# Substitutions in a minibinder against a Glutamicibacter MGMT family protein

Our target was an MGMT family protein from Glutamicibacter.

Target sequence: MTDAAAPSQLDYVQAVYQLAQLIPPGAVLSYGDIAELLGSGGPRQVGKAMSAAPSGTPWWRVLRADGNIAEPLRPRASEHWDSEQLAQPGRRVDMKKLRWNPTPSQWEKIDILRLSLGNPKMSELDDQL

Starting binder: DSEKFKEFYRFNLKETLAAMRLAGIEIGPPPFRIAKRIAAPLALRDDIRYRHQYKIEHGKDPD

Predicted complex (target, then binder):
């Protein structure tokens, strides 16, 4: 994970987990999708965060771009994928078919989460007024 | 009141004003530097949403 030294803001790792928790059953994102929606970081940083995901984080919904997951996780992921109709046993997830398409209210939650990662520069705005 | 103004920006007034400007609802232009800083988070939001929707519809990133 790349550490951002920005004080008094939501930690990037926590933002990854919170975004993952917004993914509804039956939908998925890639690690790169997570970074793009958060507006910072990259798939490696997201993958590292997900490897330490706390209980309750739907890690099986955050995948590689090809719809696969690390081999040690594959047996547990396959159970979740089957139960959520994401993939049949022995198959990877079809990212094109199942990529999360957020509703307008879900987009608002994503936007709020992204904005929580950084502080606006209020002092520069004060100088201009 | 400068405290009320700062609190207003903390509640993302920038997002509201920029949305009004994108929709053509603008009473008068703020100074360029203020308009740029107000519009930037909404421009990023719009780009992020557009790129994700494009990927859903076309199966690839836009160029």
């Amino acid at each position: 994970m790349t550490d951002a030294a920005a004080p008094s803001q939501l930690d990037y790792v926590q933002a990854v987990y919170q975004l993952a928790q917004l993914i509804p059953p039956g939908a998925v994102l890639s690690y790169g999708d997570i970074a793009e929606l958060l507006g910072s970081g990259g798939p490696r940083q997201v993958g590292k965060a997900m490897s330490a995901a706390p209980s309750g984080t739907p890690w099986w919904r955050v995948l590689r771009a090809d719809g696969n997951i690390a081999e040690p996780l594959r047996p547990r992921a396959s159970e979740h994928w089957d139960s959520e109709q994401l993939a049949q046993p022995g198959r990877r997830v079809d990212m094109k078919k199942l990529r999360w398409n957020p509703t307008p209210s879900q987009w608002e939650k994503i936007d709020i989460l992204r904005l929580s990662l950084g502080n606006p520069k209020m002092s520069e705005l004060d100088d201009q007024l | 009141d400068s405290e009320k103004f700062k609190e207003f920006y903390r509640f993302n007034l920038k997002e509201t004003l920029a949305a009004m400007r994108l929709a053509g609802i603008e009473i008068g232009p703020p100074p360029f530097r203020i308009a740029k800083r107000i519009a930037a988070p909404l421009a990023l939001r719009d780009d992020i949403r557009y790129r994700h929707q494009y990927k859903i519809e076309h199966g690839k990133d836009p160029d």

Every complex described here was modeled and every binding outcome predicted, not measured.

## Trial 1: I48D+R49Y+G59D

Swapped into the starting binder, our first reference, I48D+R49Y+G59D severely impaired predicted binding. Binder I48 had rested against target L37 and R114, while R49 lay on target W107 and formed a salt bridge with D111. The binder's loop residue G59 only grazed target K96. The variant could not be placed reliably, so we could only suspect the charge put beside a leucine and the removal of an ion pair.

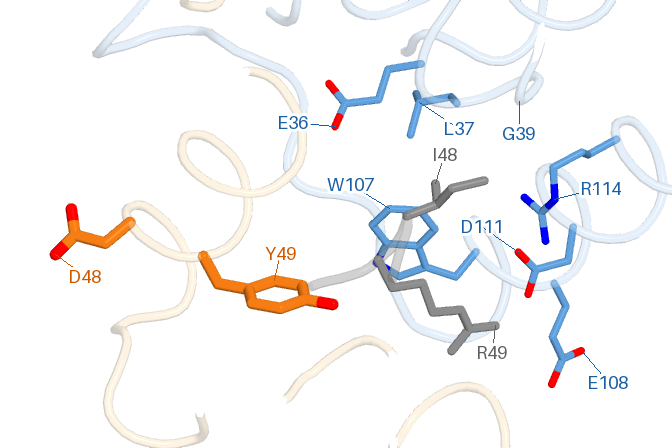
I48D and R49Y overlaid on the earlier pose, with old side chains gray, new ones orange, and target residues, including L37, W107, D111 and R114, blue. These views use one predicted model apiece and draw its polar contacts as dashes; the text follows the consensus of the predictions, so the two can differ.

## Trial 2: I48V

The I48V variant was predicted to be a weaker binder than the reference. Valine still reached target L37 and R114, but the pose shifted: binder H52 met target D33, and binder Q53 lost its hydrogen bond to target N101. Perhaps the shorter side chain kept its contacts only by moving the helix.

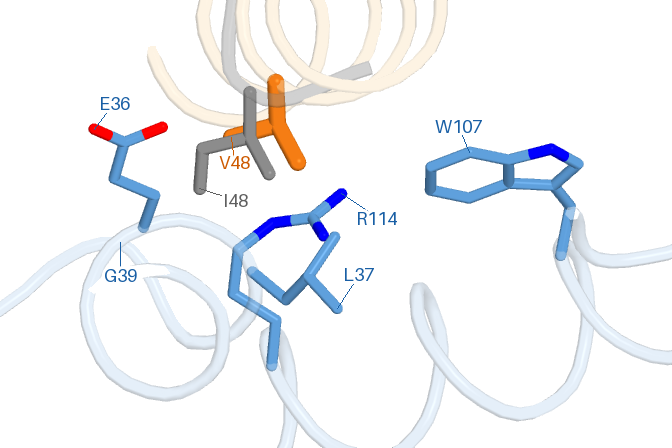
I48V beside target L37 and R114.

## Trial 3: R33D+R45F+R49W

Next came R33D+R45F+R49W, which gave a far looser binder in the prediction. These arginines of the binder's second helix had different jobs: R33 brushed target Q128, R45 leaned on target D111, and R49 engaged both D111 and W107. No dependable pose emerged. Removing positive charge around that acidic target residue was a plausible cause.

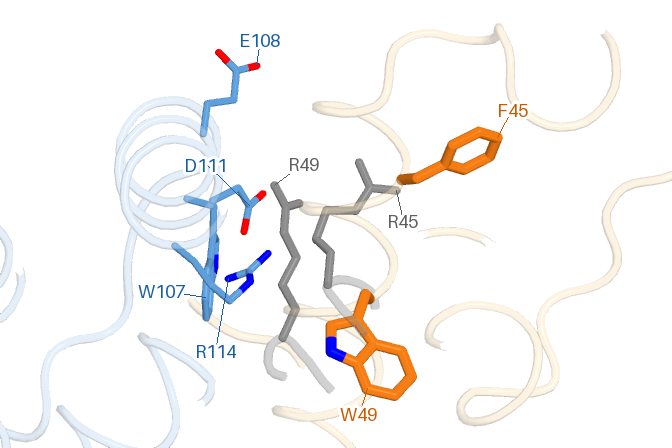
R45F and R49W overlaid on the earlier pose, near target W107 and D111.

## Trial 4: E15S+I48L

With E15S+I48L, the binder was expected to grip the target far worse. E15, in its first helix, had scarcely reached target L115, whereas I48 sat against target L37 and R114. Leucine is as hydrophobic as isoleucine but branches differently, so shape may have mattered. The variant's pose was uncertain, though, and E15S could not be excluded.

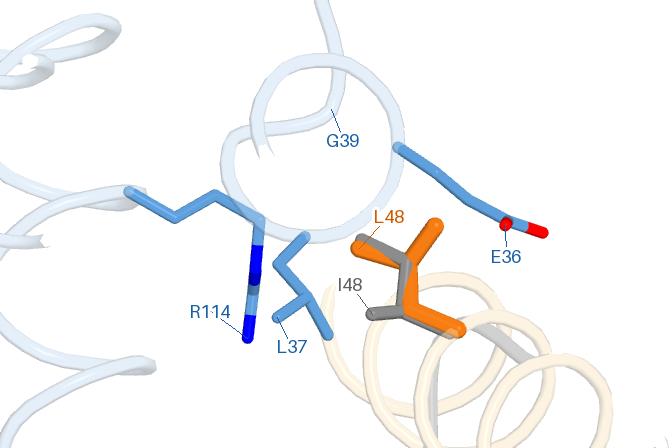
I48L near target E36, L37 and R114.

## Trial 5: Y9F+I48V

Introduced into the reference, still the starting binder, Y9F+I48V weakened computed binding. Binder Y9 had lightly touched target M122 and L129, and phenylalanine made no lasting contact. As with I48V alone, the pose moved and binder Q53 let go of target N101, suggesting that valine was again the problem.

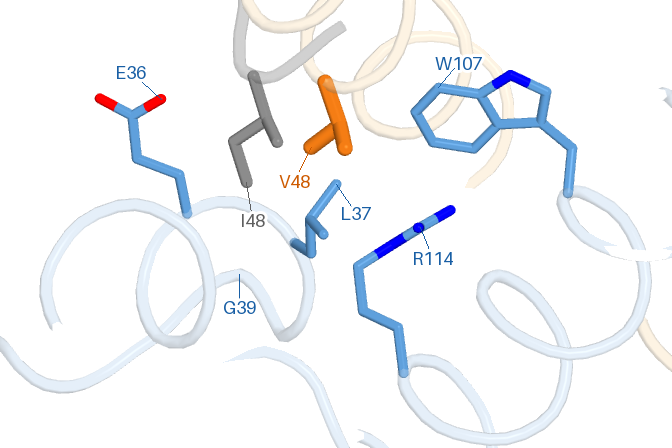
I48V with target L37, W107 and R114.

## Trial 6: P31E

The P31E variant was a stronger predicted binder than the reference. Neither proline nor glutamate made steady target contact from this site in the second helix. Yet the pose shifted, bringing binder F5 onto target L125, and binder P41 and L44 onto target M122. Replacing a rigid proline may have let the helix settle differently. This design became the reference.

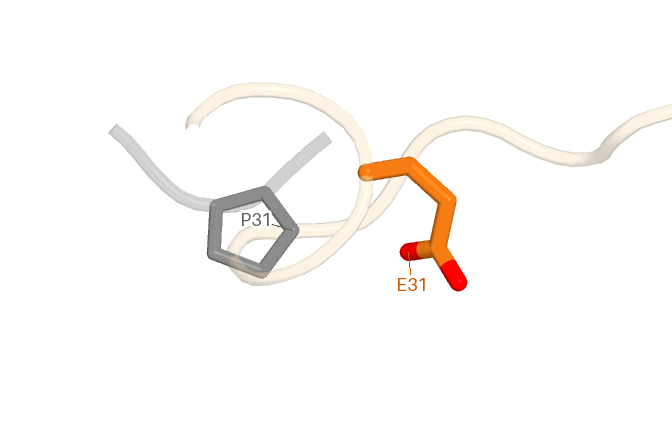
P31E, with the old binder overlaid on the new pose and no target residue close enough to draw.

## Trial 7: R37Y+I48H

The pair evaluated next was R37Y+I48H, and the modeled binding was much looser. Binder R37 had formed a salt bridge with target D126, while tyrosine found no steady partner. Binder H48 kept target R114 but traded L37 for hydrogen bonds to target E36, which lost its salt bridge with binder K55. The new polar contacts apparently did not repay the lost ion pairs and hydrophobic packing.

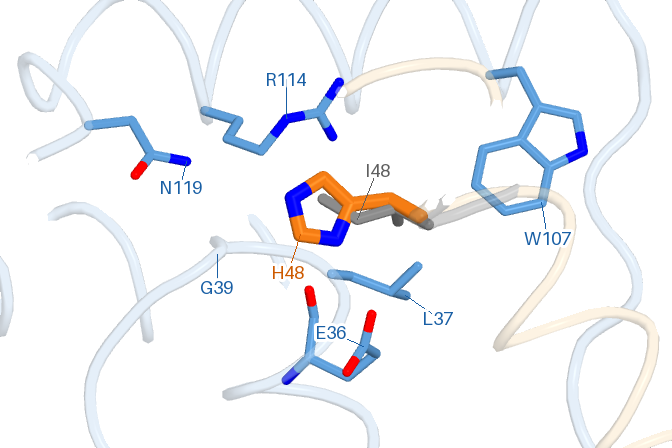
I48H among target E36, L37 and R114.

## Trial 8: L13Y+I27P

With L13Y+I27P, the binder was predicted to grip the target better. Neither binder site, 13 in the first helix or 27 in a loop, held the target before or after, and binder P41 actually slipped off target M122. The contacts did not explain the gain, although proline might have stiffened the loop. Both substitutions joined the reference.

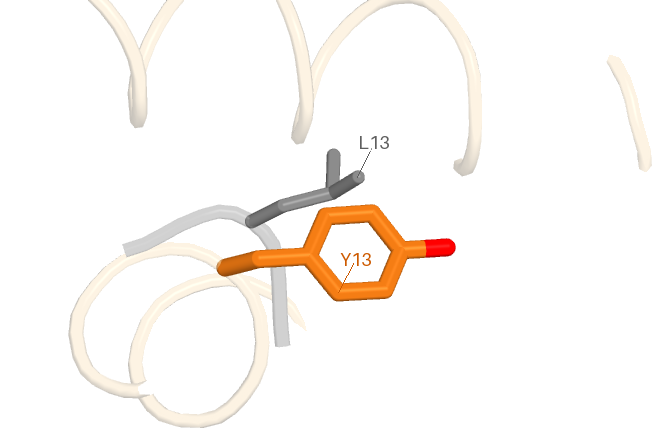
L13Y, with no target residue near enough to show.

## Trial 9: I48K+Q53R+D61E

Placed in that new reference, I48K+Q53R+D61E sharply reduced predicted binding. By then binder Q53 only skimmed target N101, and binder D61 sat near the similarly negative target E36. The variant had no trustworthy pose. A charged lysine where isoleucine had met target L37 was a likely culprit, but it was not tested alone.

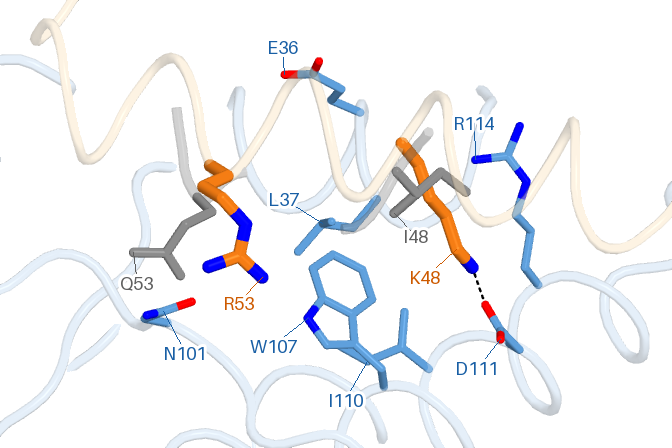
I48K and Q53R with target L37, N101 and R114.

## Trial 10: D1M+E26P

The D1M+E26P variant was about level with the reference in computed binding. Unlike aspartate, the binder's terminal methionine settled against target E124 and L125, while loop position 26 stayed out of contact. Binder K36 also reached target L129, and binder L44 reached target R114. The extra contacts brought no clear benefit, and the reference stayed.

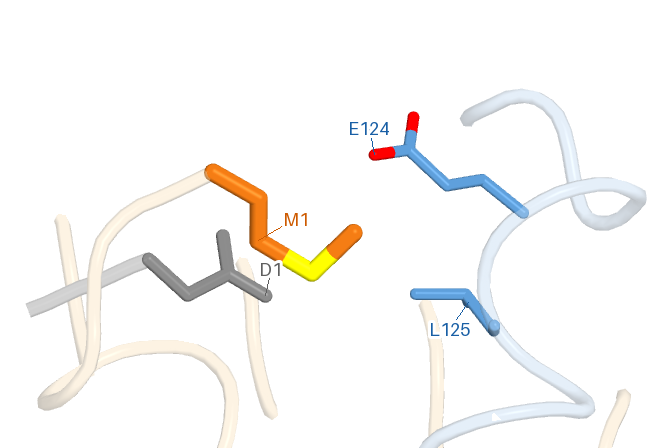
D1M beside target E124 and L125.

## Trial 11: L44F

Then it was the turn of L44F, which produced a far looser predicted binder. Binder L44 had lain at the edge of target R114 and near M122. With phenylalanine, no convincing pose was found. The site may have lacked room for a rigid aromatic ring.

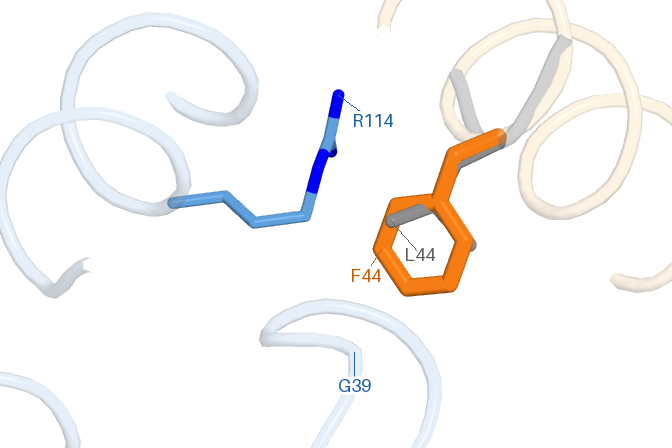
L44F overlaid on the earlier pose, near target G39 and R114.

## Trial 12: R45K+I56V+D61T

With R45K+I56V+D61T, the modeled grip on the target was much worse. Binder K45 still leaned on target D111, V56 kept isoleucine's contacts with target R99 and N101, and T61 removed a negative charge near target E36. Binder P41 even returned to target M122. Nothing in these contacts accounted for so large a loss.

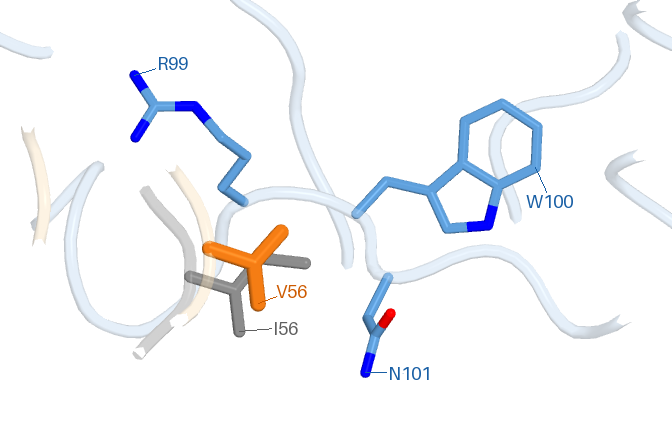
I56V near target R99, W100 and N101.

## Trial 13: I48V+R49F+H52W

Swapped into the reference, I48V+R49F+H52W greatly impaired expected binding. Binder H52 had nestled among target L37, R99 and W107, hydrogen bonding to the backbone of W100. Tryptophan may have been too large there, phenylalanine could not pair with target D111, and I48V had already fared poorly alone. With no reliable pose, we could not divide the blame.

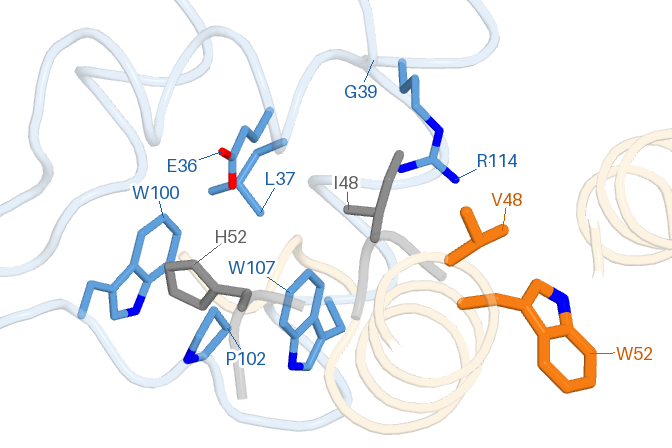
H52W and I48V overlaid on the earlier pose, among target L37, W100, W107 and R114.

## Trial 14: D1S+I56V+D61S

The D1S+I56V+D61S variant was predicted to bind more strongly, and it became the reference. Binder position 1 stayed clear of the target, V56 retained target R99 and N101, and S61 just brushed target E36, presumably easing the repulsion from aspartate. Binder R37 regained its salt bridge to target D126, and binder P41 again met target M122.

Because trial 12 also contained I56V, valine alone was unlikely to explain either outcome. Suspicion for that earlier loss fell on R45K, although the variants also differed at positions 1 and 61.

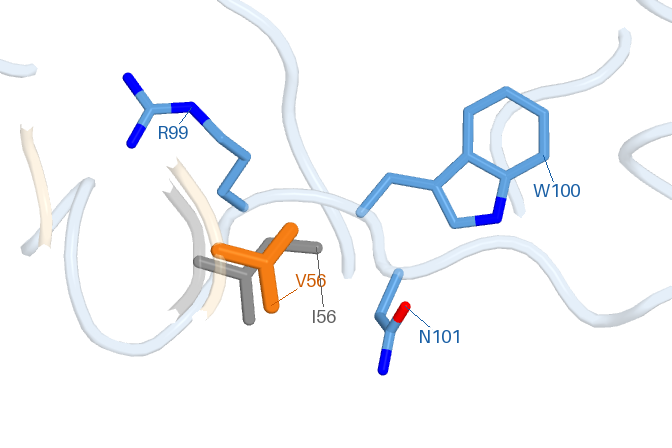
I56V alongside target R99, W100 and N101.

## Trial 15: R49W

Here R49W was evaluated alone, and the resulting binder was computed to be far looser than the reference. Tryptophan kept the contact with target W107 but lost the salt bridge to D111. Binder R51 gained an ion pair with target E36, while binder R37 and L44 released target D126 and M122, respectively. Arginine probably suited this site because it offered both a packing surface and a positive charge.

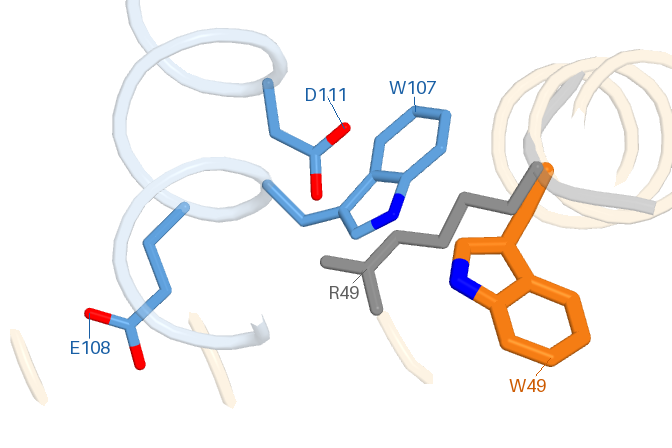
R49W beside target W107, E108 and D111.

## Trial 16: R49M+V56S

With R49M+V56S, the binder's predicted grip was worse. Methionine likewise lay on target W107 without pairing with D111, and serine replaced packing against target R99 and N101 with hydrogen bonds. The binder's first helix gained contacts with target L125 and Q128, but binder R37 and P41 lost their holds on target D126 and M122. The missing charge at position 49 again seemed a likely cost, though serine's share was unknown.

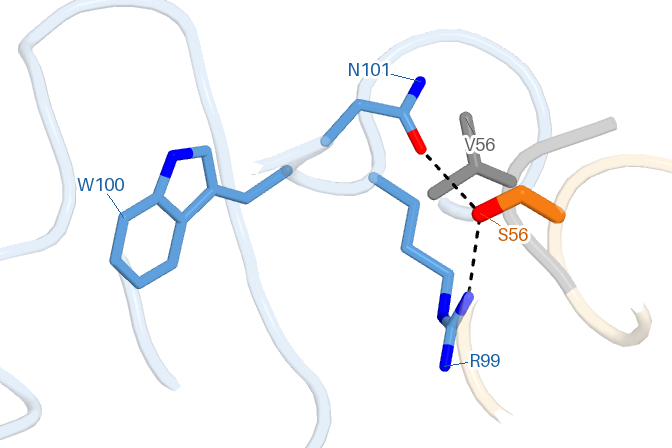
V56S near target R99, W100 and N101.

## The design with D1S+L13Y+I27P+P31E+I56V+D61S

The best design came from trial 14 and included the substitutions of trials 6 and 8. It was predicted to bind far better than the start, with a confidently modeled interface.

Final binder: SSEKFKEFYRFNYKETLAAMRLAGIEPGPPEFRIAKRIAAPLALRDDIRYRHQYKVEHGKSPD

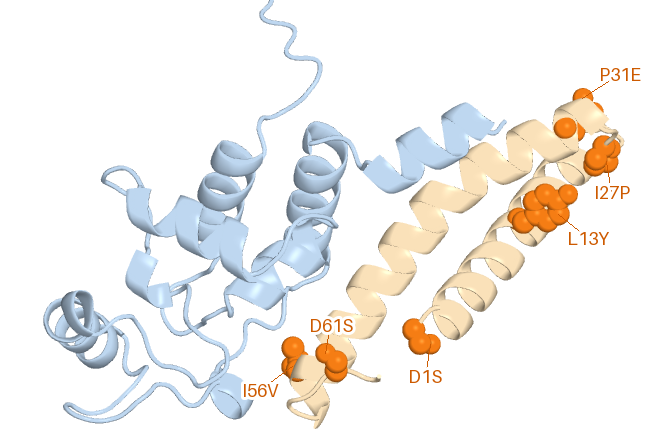
The whole final complex, with the target pale blue, the binder pale orange and side chains that differ from the start as orange spheres.

So what did this target want? The predictions favored an interface carried by the binder's second helix. At its center, they preferred isoleucine at 48 against target L37 and R114, and arginine at 49 spanning target W107 and D111. Histidine at 52 combined packing with a hydrogen bond to the backbone of target W100, and arginine at 45 lay against target D111. Both seemed worth keeping, though neither was changed alone.

On one side, binder R37 paired with target D126, while the nonpolar A40, P41 and L44 covered target L125 and M122. On the other, binder K55 paired with target D33 and E36, and valine or isoleucine at 56 met target R99 and N101. The favored designs preserved this pattern while changing sites away from the interface and, alongside other substitutions, removing a negative charge near target E36.

The predictions argued against an aromatic ring at binder position 44, an uncharged residue at 49, and even conservative replacements at 48. Every variant that altered I48 or R49 was predicted to bind worse.